The starting design was a helical minibinder of 67 residues that laid its second and third helices against a response regulatory domain-containing protein from the grass family, Poaceae.

Target sequence: MAASLKALLVDDMAVERMVVSSMLRKFHCEITLAKNGKEAIDMFLEGNEFDIVVCDKDMPIMTGPEAVVKICAMGATDVKIGGVSADDNAMEAFMCAGADDFVPKPVRPEILQPMVQEVINKKKN

Starting binder: STKEKVEALLVDMYAFGKKYRNKDALQAVRLVRSYVALRRFDFAYDAIVHLFGVFKAQQAERDALNN

Computed backbone of the complex, before any changes:
């Protein structure tokens, strides 16, 4: 059975969304886009389910780590969360918020692919 | 070479961004240059072909609607 993963990409930069979503599509993800942390939270509140979240740090309205705290507080326990930033100091903020992985910018397929594969492997039951 | 192809496309996409005042195209130049700086020429090429293709198609559609 072909299982497409549901991915939420949270990033306020249109060009980054285009590049990263293209990577995720090549990894067979079905992609939902959010332009900030509030949009991402609203999607969880609306009952959407995701297998993986790729979340940028510096966004208007609500930062990535702030969004991660809220996603985790909503009990999303089967979601793999990757925090994205150009700033190495952001890794601690994301991990303390509850992220599973940190992705340095610029986002590269060799960094994302293992994260996606790990989720695929966990769902093979 | 892939590097030479990417550099040529960067020149073209920058000129396009300036001509049409396209902020996304100019931001795409910066993003692709970050991949070039990492010597990821194959990925940079794939990215710029995709991005520039989208921007050109969008602009051609706008031009057709305005004529």
């Amino acid at each position: 059975m072909a299982a497409s993963l549901k991915a939420l990409l949270v990033d306020d930069m249109a060009v980054e969304r285009m590049v990263v979503s293209s990577m995720l599509r090549k990894f067979h993800c079905e992609i939902t886009l959010a332009k900030n942390g509030k949009e991402a939270i609203d999607m969880f509140l609306e009952g959407n389910e995701f297998d993986i979240v790729v979340c940028d740090k510096d966004m208007p309205i609500m930062t990535g780590p702030e969004a991660v705290v809220k996603i985790c507080a909503m009990g999303a326990t089967d979601v793999k969360i990757g925090g994205v930033s150009a700033d190495d100091n952001a890794m601690e903020a994301f991990m303390c918020a509850g992220a599973d992985d940190f992705v340095p910018k610029p986002v590269r397929p060799e960094i994302l692919q293992p994260m996606v594969q790990e989720v695929i492997n966990k769902k093979k039951n | 070479s892939t590097k030479e192809k990417v550099e040529a496309l960067l020149v073209d996409m920058y000129a396009f961004g300036k001509k049409y005042r396209n902020k996304d195209a100019l931001q795409a130049v910066r993003l692709v240059r970050s991949y070039v700086a990492l010597r990821r020429f194959d990925f940079a090429y794939d990215a710029i072909v995709h991005l520039f293709g989208v921007f050109k198609a969008q602009q051609a559609e706008r031009d057709a609607l305005n004529n």

Binder Ala28, Leu31, Phe43, Leu51 and Val54 covered a hydrophobic helical face formed by target Val15, Met18, Val19 and Met23. Binder Ser34, Tyr35 and Leu38 lay along the target loop from Pro106 to Arg108. All structures and binding effects described here came from computation, not experiment. Each variant was made from the best design so far, called the template, and compared with it.

L51G/F55L changed binder Leu51, which rested against target Val15, Met18 and Val19, and Phe55, which grazed Val15. Predicted affinity fell. Gly51 only brushed Val15 and Met18, Leu55 made no lasting contact, and binder Leu31 and Phe43 both lost Val19. Removing the leucine probably left a hollow over the target helix, though the two substitutions were not separated.

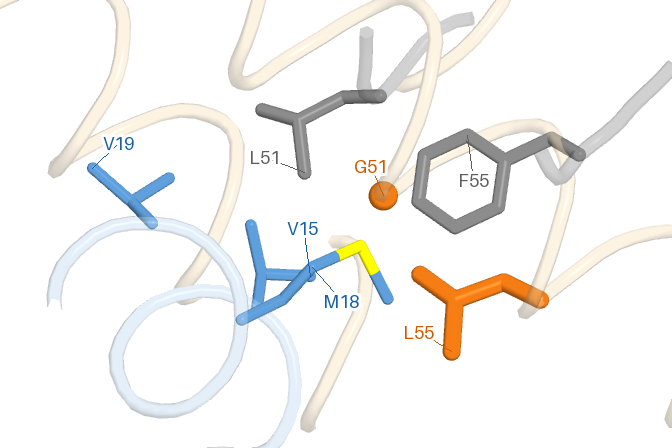
L51G/F55L, with old side chains in gray, new ones in orange, and target Val15, Met18 and Val19 in blue. Dashes in these pictures mark polar contacts in a single prediction; the description keeps to bonds found in a majority of the models.

H50L/V54T replaced binder His50, which lightly touched target Met18, and Val54, which sat against it. Predicted affinity rose sharply, and this variant became the template. Leu50 made light contact with target Met18, Val19 and Ser22, while Thr54 stayed on Met18. Leucine may suit this largely nonpolar surface better, but the modest contact changes did not explain so large a gain, and neither substitution could be credited alone.

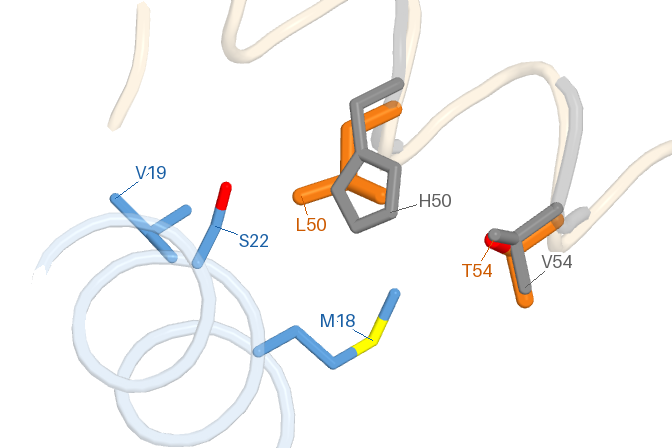
H50L/V54T beside target Met18, Val19 and Ser22.

S34R put arginine in place of the binder serine lying against target Pro106. The variant came out behind in the prediction. Arg34 formed a salt bridge with target Glu16 but left the proline, suggesting that the ion pair did not make up for the close fit of a small residue.

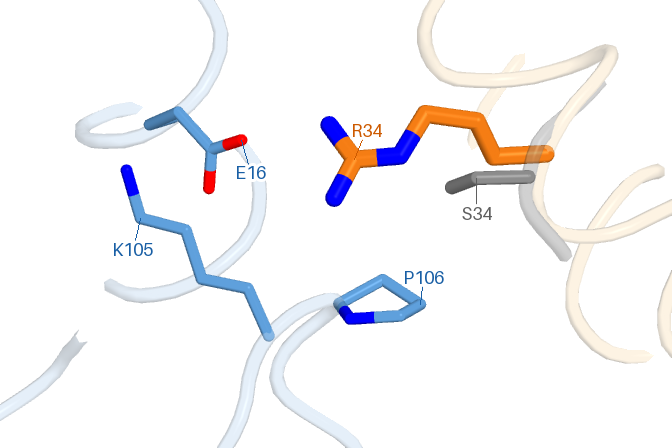
S34R with target Glu16, Lys105 and Pro106.

R40N altered the binder loop arginine that formed a salt bridge with target Glu110. Predicted affinity was essentially unchanged, and the template was kept. Asn40 only skimmed Glu110, while a new bridge between binder Asp46 and target Lys26 may have offset the loss.

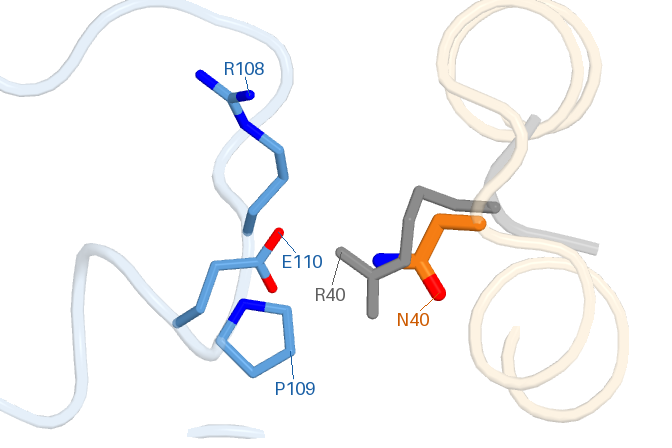
R40N near target Arg108, Pro109 and Glu110.

Y35S/L51Q made two binder positions more polar. In the template, Tyr35 lay across target Pro106, Val107 and Arg108 and hydrogen-bonded to the Val107 backbone, while Leu51 covered target Val15, Met18 and Val19. By the model, this variant was far less likely to bind, and it could not be placed reliably on the target. It had probably lost nonpolar contact with both loop and helix.

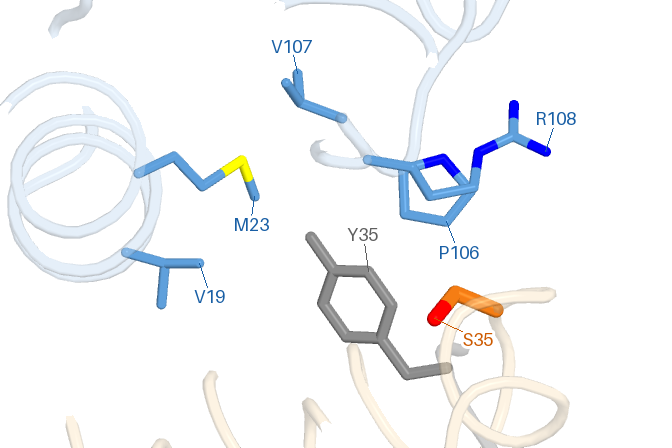
Y35S laid onto the template's pose, with target Val19, Met23 and Pro106 to Arg108.

R40K/L51R exchanged the binder's partner for target Glu110 for lysine, and its leucine over target Val15, Met18 and Val19 for arginine. Predicted affinity decreased steeply, and no dependable bound arrangement emerged. Since lysine kept the charge and R40N had been tolerated, the likelier cause was a charged residue at position 51 facing hydrophobic side chains.

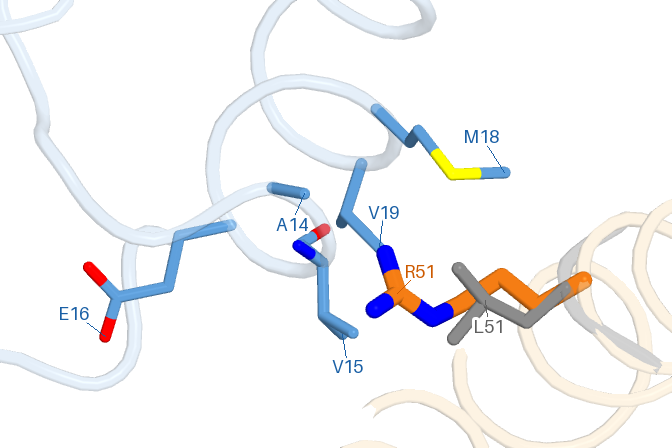
L51R laid onto the template's pose, among target Val15, Met18 and Val19.

L51K changed only that binder leucine on target Val15, Met18 and Val19. Predicted affinity was much lower, and the binder's position became uncertain. This single substitution was enough to disrupt the modelled interface, presumably because burying a charge against valine and methionine strips it of water without offering a polar partner.

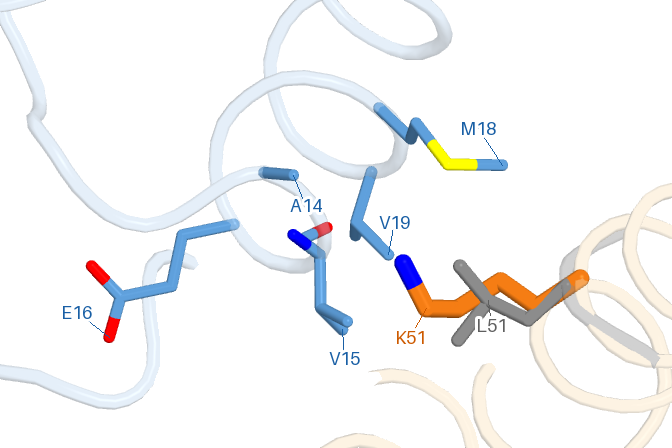
L51K laid onto the template's pose, facing target Val15, Met18 and Val19.

L31Y introduced an aromatic ring where binder Leu31 met target Val15 and Val19. The prediction put it level with the template, which stayed in place. Tyr31 kept both contacts and reached target Met13 and Glu16, but binder Phe43 shifted from target Val19 and Met23 toward Arg108 and Glu110. The gains and losses may have cancelled.

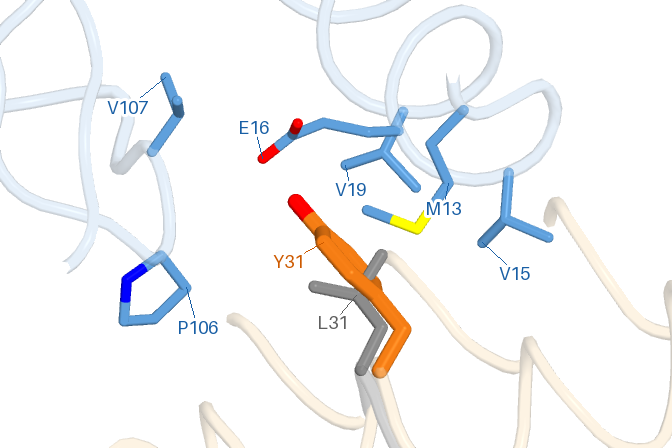
L31Y with target Met13, Val15, Glu16 and Val19.

L50K/N67Q changed binder Leu50, in light contact with target Met18, Val19 and Ser22, and the terminal Asn67, which had no stable contact. Predicted affinity decreased. Lys50 retained only a glancing touch on Ser22, and Gln67 remained off the interface, so lost nonpolar contact at position 50 was the more plausible cause.

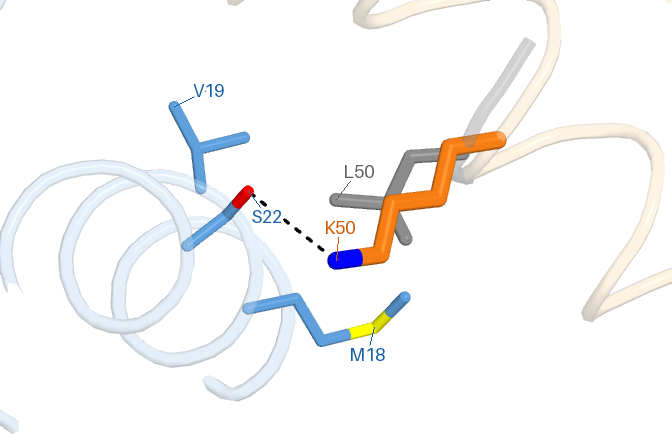
L50K beside target Met18, Val19 and Ser22.

Y35D/L38Q replaced binder Tyr35, which spanned target Pro106 to Arg108, and Leu38, which leaned on Pro106 and Arg108. The variant came out far behind in the prediction, with no trustworthy placement. A short acid and a polar amide probably could not cover the loop as the ring and leucine had, although their separate effects were unknown.

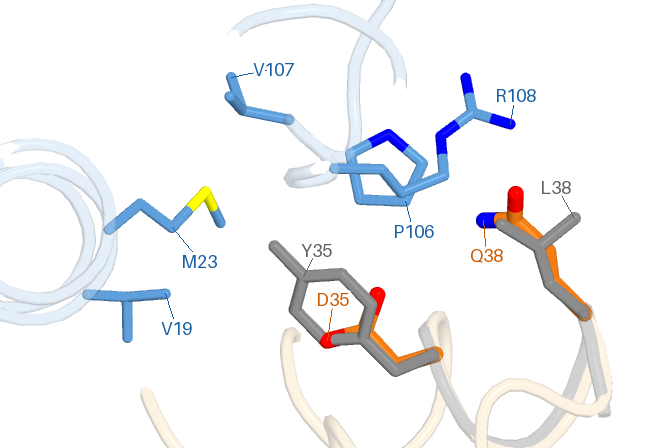
Y35D/L38Q laid onto the template's pose, along target Pro106, Val107 and Arg108.

L31F placed phenylalanine at the binder position touching target Val15 and Val19. By the model, it was less likely to bind. Phe31 nevertheless reached the same target residues as Tyr31 had, and binder Ala47 gained contact with Val19. The contacts did not explain the decline, but neither ring had improved on leucine.

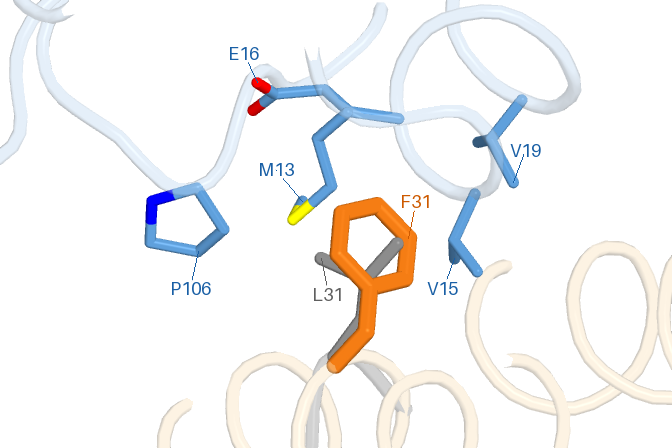
L31F with target Met13, Val15, Glu16 and Val19.

A28H/S34F enlarged two small binder residues, Ala28 against target Val15 and Ser34 against target Pro106. Predicted affinity fell greatly, and the model found no convincing way to seat the binder. One or both rings may have been too bulky to let the second helix approach the target.

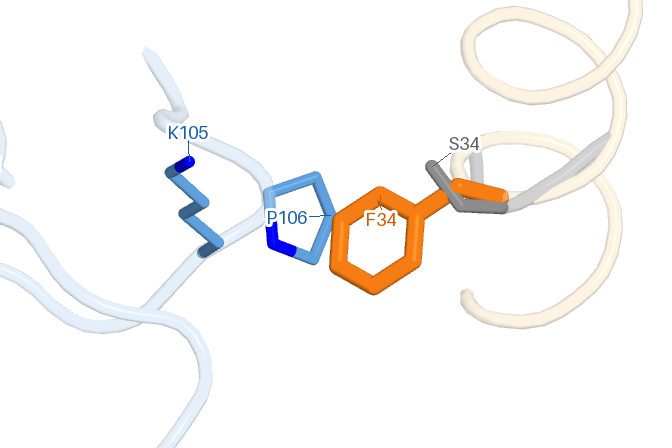
S34F laid onto the template's pose, next to target Lys105 and Pro106.

L50E/L51V altered adjacent binder leucines, the first skirting target Met18, Val19 and Ser22 and the second covering Val15, Met18 and Val19. Predicted affinity was far lower. Glu50 hydrogen-bonded to Ser22, but Val51 held only Met18, and binder Phe43 lost Val19. The hydrogen bond and some new contacts elsewhere apparently could not replace the leucines' hydrophobic coverage.

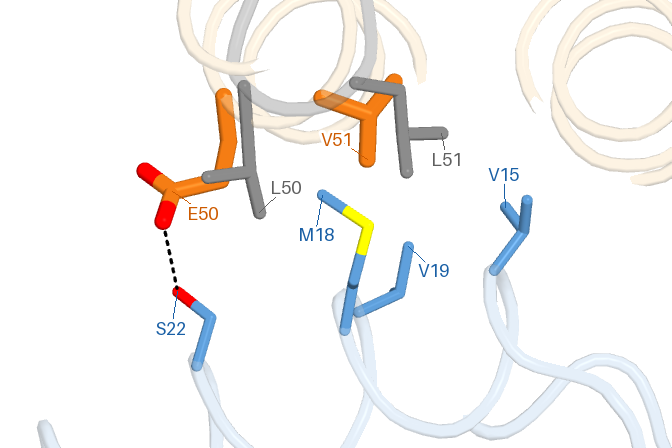
L50E/L51V against target Val15, Met18, Val19 and Ser22.

F43T substituted threonine for the binder phenylalanine that contacted target Val19, Met23 and Pro109. Predicted affinity increased, and the variant became the template, carrying H50L/V54T with it. Thr43 only grazed Met23 and Pro109, but binder Ala47 now met Val19 and binder Asp46 formed a salt bridge with target Lys26. The smaller side chain may have let the third helix settle closer.

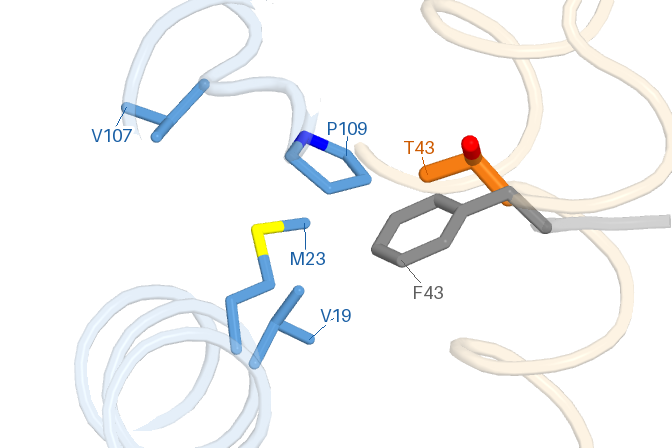
F43T among target Val19, Met23, Val107 and Pro109.

Y35I/L50M changed the binder tyrosine on the target's Pro106 to Arg108 loop and the leucine bordering target Met18, Val19 and Ser22. A large fall in predicted affinity followed. Met50 lay against Met18 and Val19, but Ile35 kept only Pro106, without the backbone hydrogen bond, and binder Ala47 lost Val19. These changes pointed to the missing tyrosine, without isolating it.

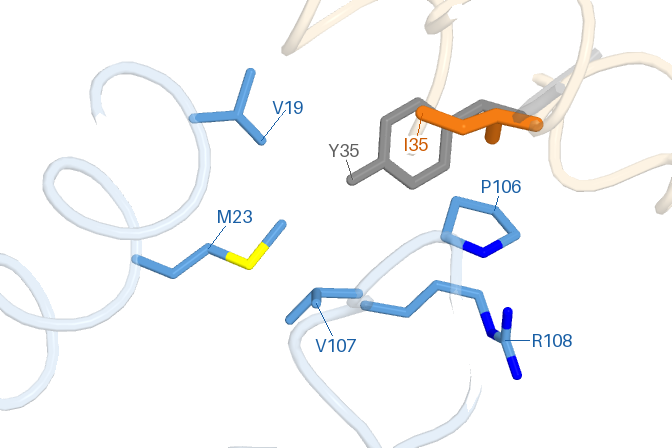
Y35I with target Val19, Met23 and Pro106 to Arg108.

R40A/D46R replaced the binder residues that formed salt bridges with target Glu110 and Lys26, respectively. Predicted affinity held about steady, and the template was retained. Ala40 made no lasting contact, Arg46 sat near the like charge of Lys26, and binder Leu38 lost target Arg108. The bridges seemed to contribute little, perhaps because water screens charges at the edge of an interface.

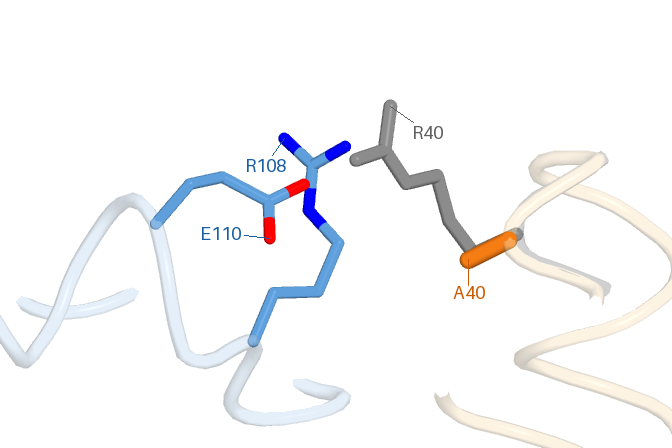
R40A near target Arg108 and Glu110.

D24N/Y35L changed binder Asp24, which brushed target Ala14 and Val15, and Tyr35, which lay along the target loop and bonded to its Val107 backbone. The variant was much less likely to bind, by the model, and its bound position was unresolved. Leucine offers neither a flat ring nor a hydroxyl, which probably mattered more than the conservative change at position 24.

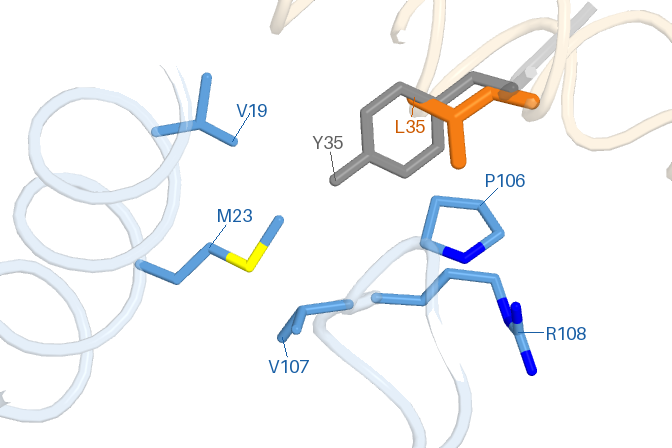
Y35L laid onto the template's pose, with target Val19, Met23 and Pro106 to Arg108.

Q27K put lysine where binder Gln27 rested on target Met13. Predicted affinity hardly moved, and the substitution was not carried forward. Lys27 lightly touched Met13 and Val15, while binder Asp24 made firmer contact with Val15, suggesting that this edge could absorb small rearrangements.

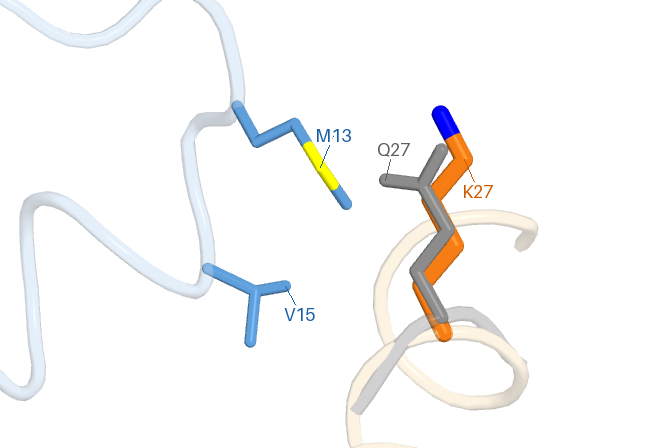
Q27K beside target Met13 and Val15.

The best design of the series carried F43T/H50L/V54T. Its predicted affinity was far higher than that of the starting design, and its interface was modelled with confidence.

Final binder: STKEKVEALLVDMYAFGKKYRNKDALQAVRLVRSYVALRRFDTAYDAIVLLFGTFKAQQAERDALNN

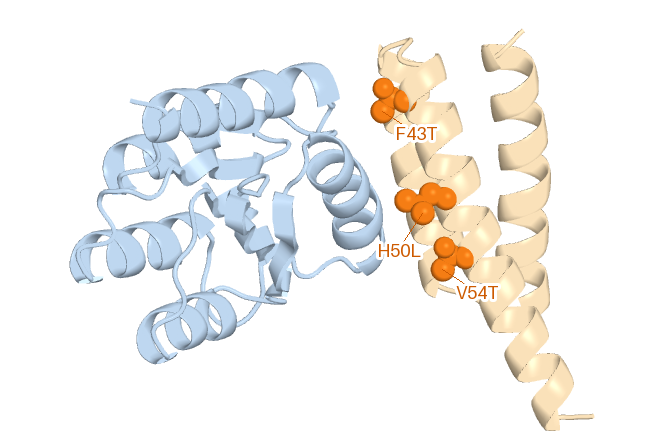
The whole final complex, with the target in pale blue, the binder in pale orange and the F43T/H50L/V54T side chains as orange spheres.

The predictions favored a binder anchored in two places: Leu51 on the hydrophobic patch of target Val15, Met18 and Val19, and Tyr35, flanked by Leu38, along target Pro106 to Arg108 with a hydrogen bond to the Val107 backbone. Every variant with a shorter, polar or charged residue at binder position 51 came out behind. So did every variant lacking Tyr35, even with a hydrophobic replacement, although each also carried a second substitution.

Around these anchors, the predictions favored leucine at binder position 50 together with threonine at 54, threonine over phenylalanine at 43, and small residues at 28 and 34. Leucine or tyrosine served at 31, while position 27 and the salt bridges from 40 and 46 tolerated the changes tried. They argued against charge at 50 or 51, bulk where the second helix ran close to the target, and trading nonpolar coverage for a new salt bridge or hydrogen bond.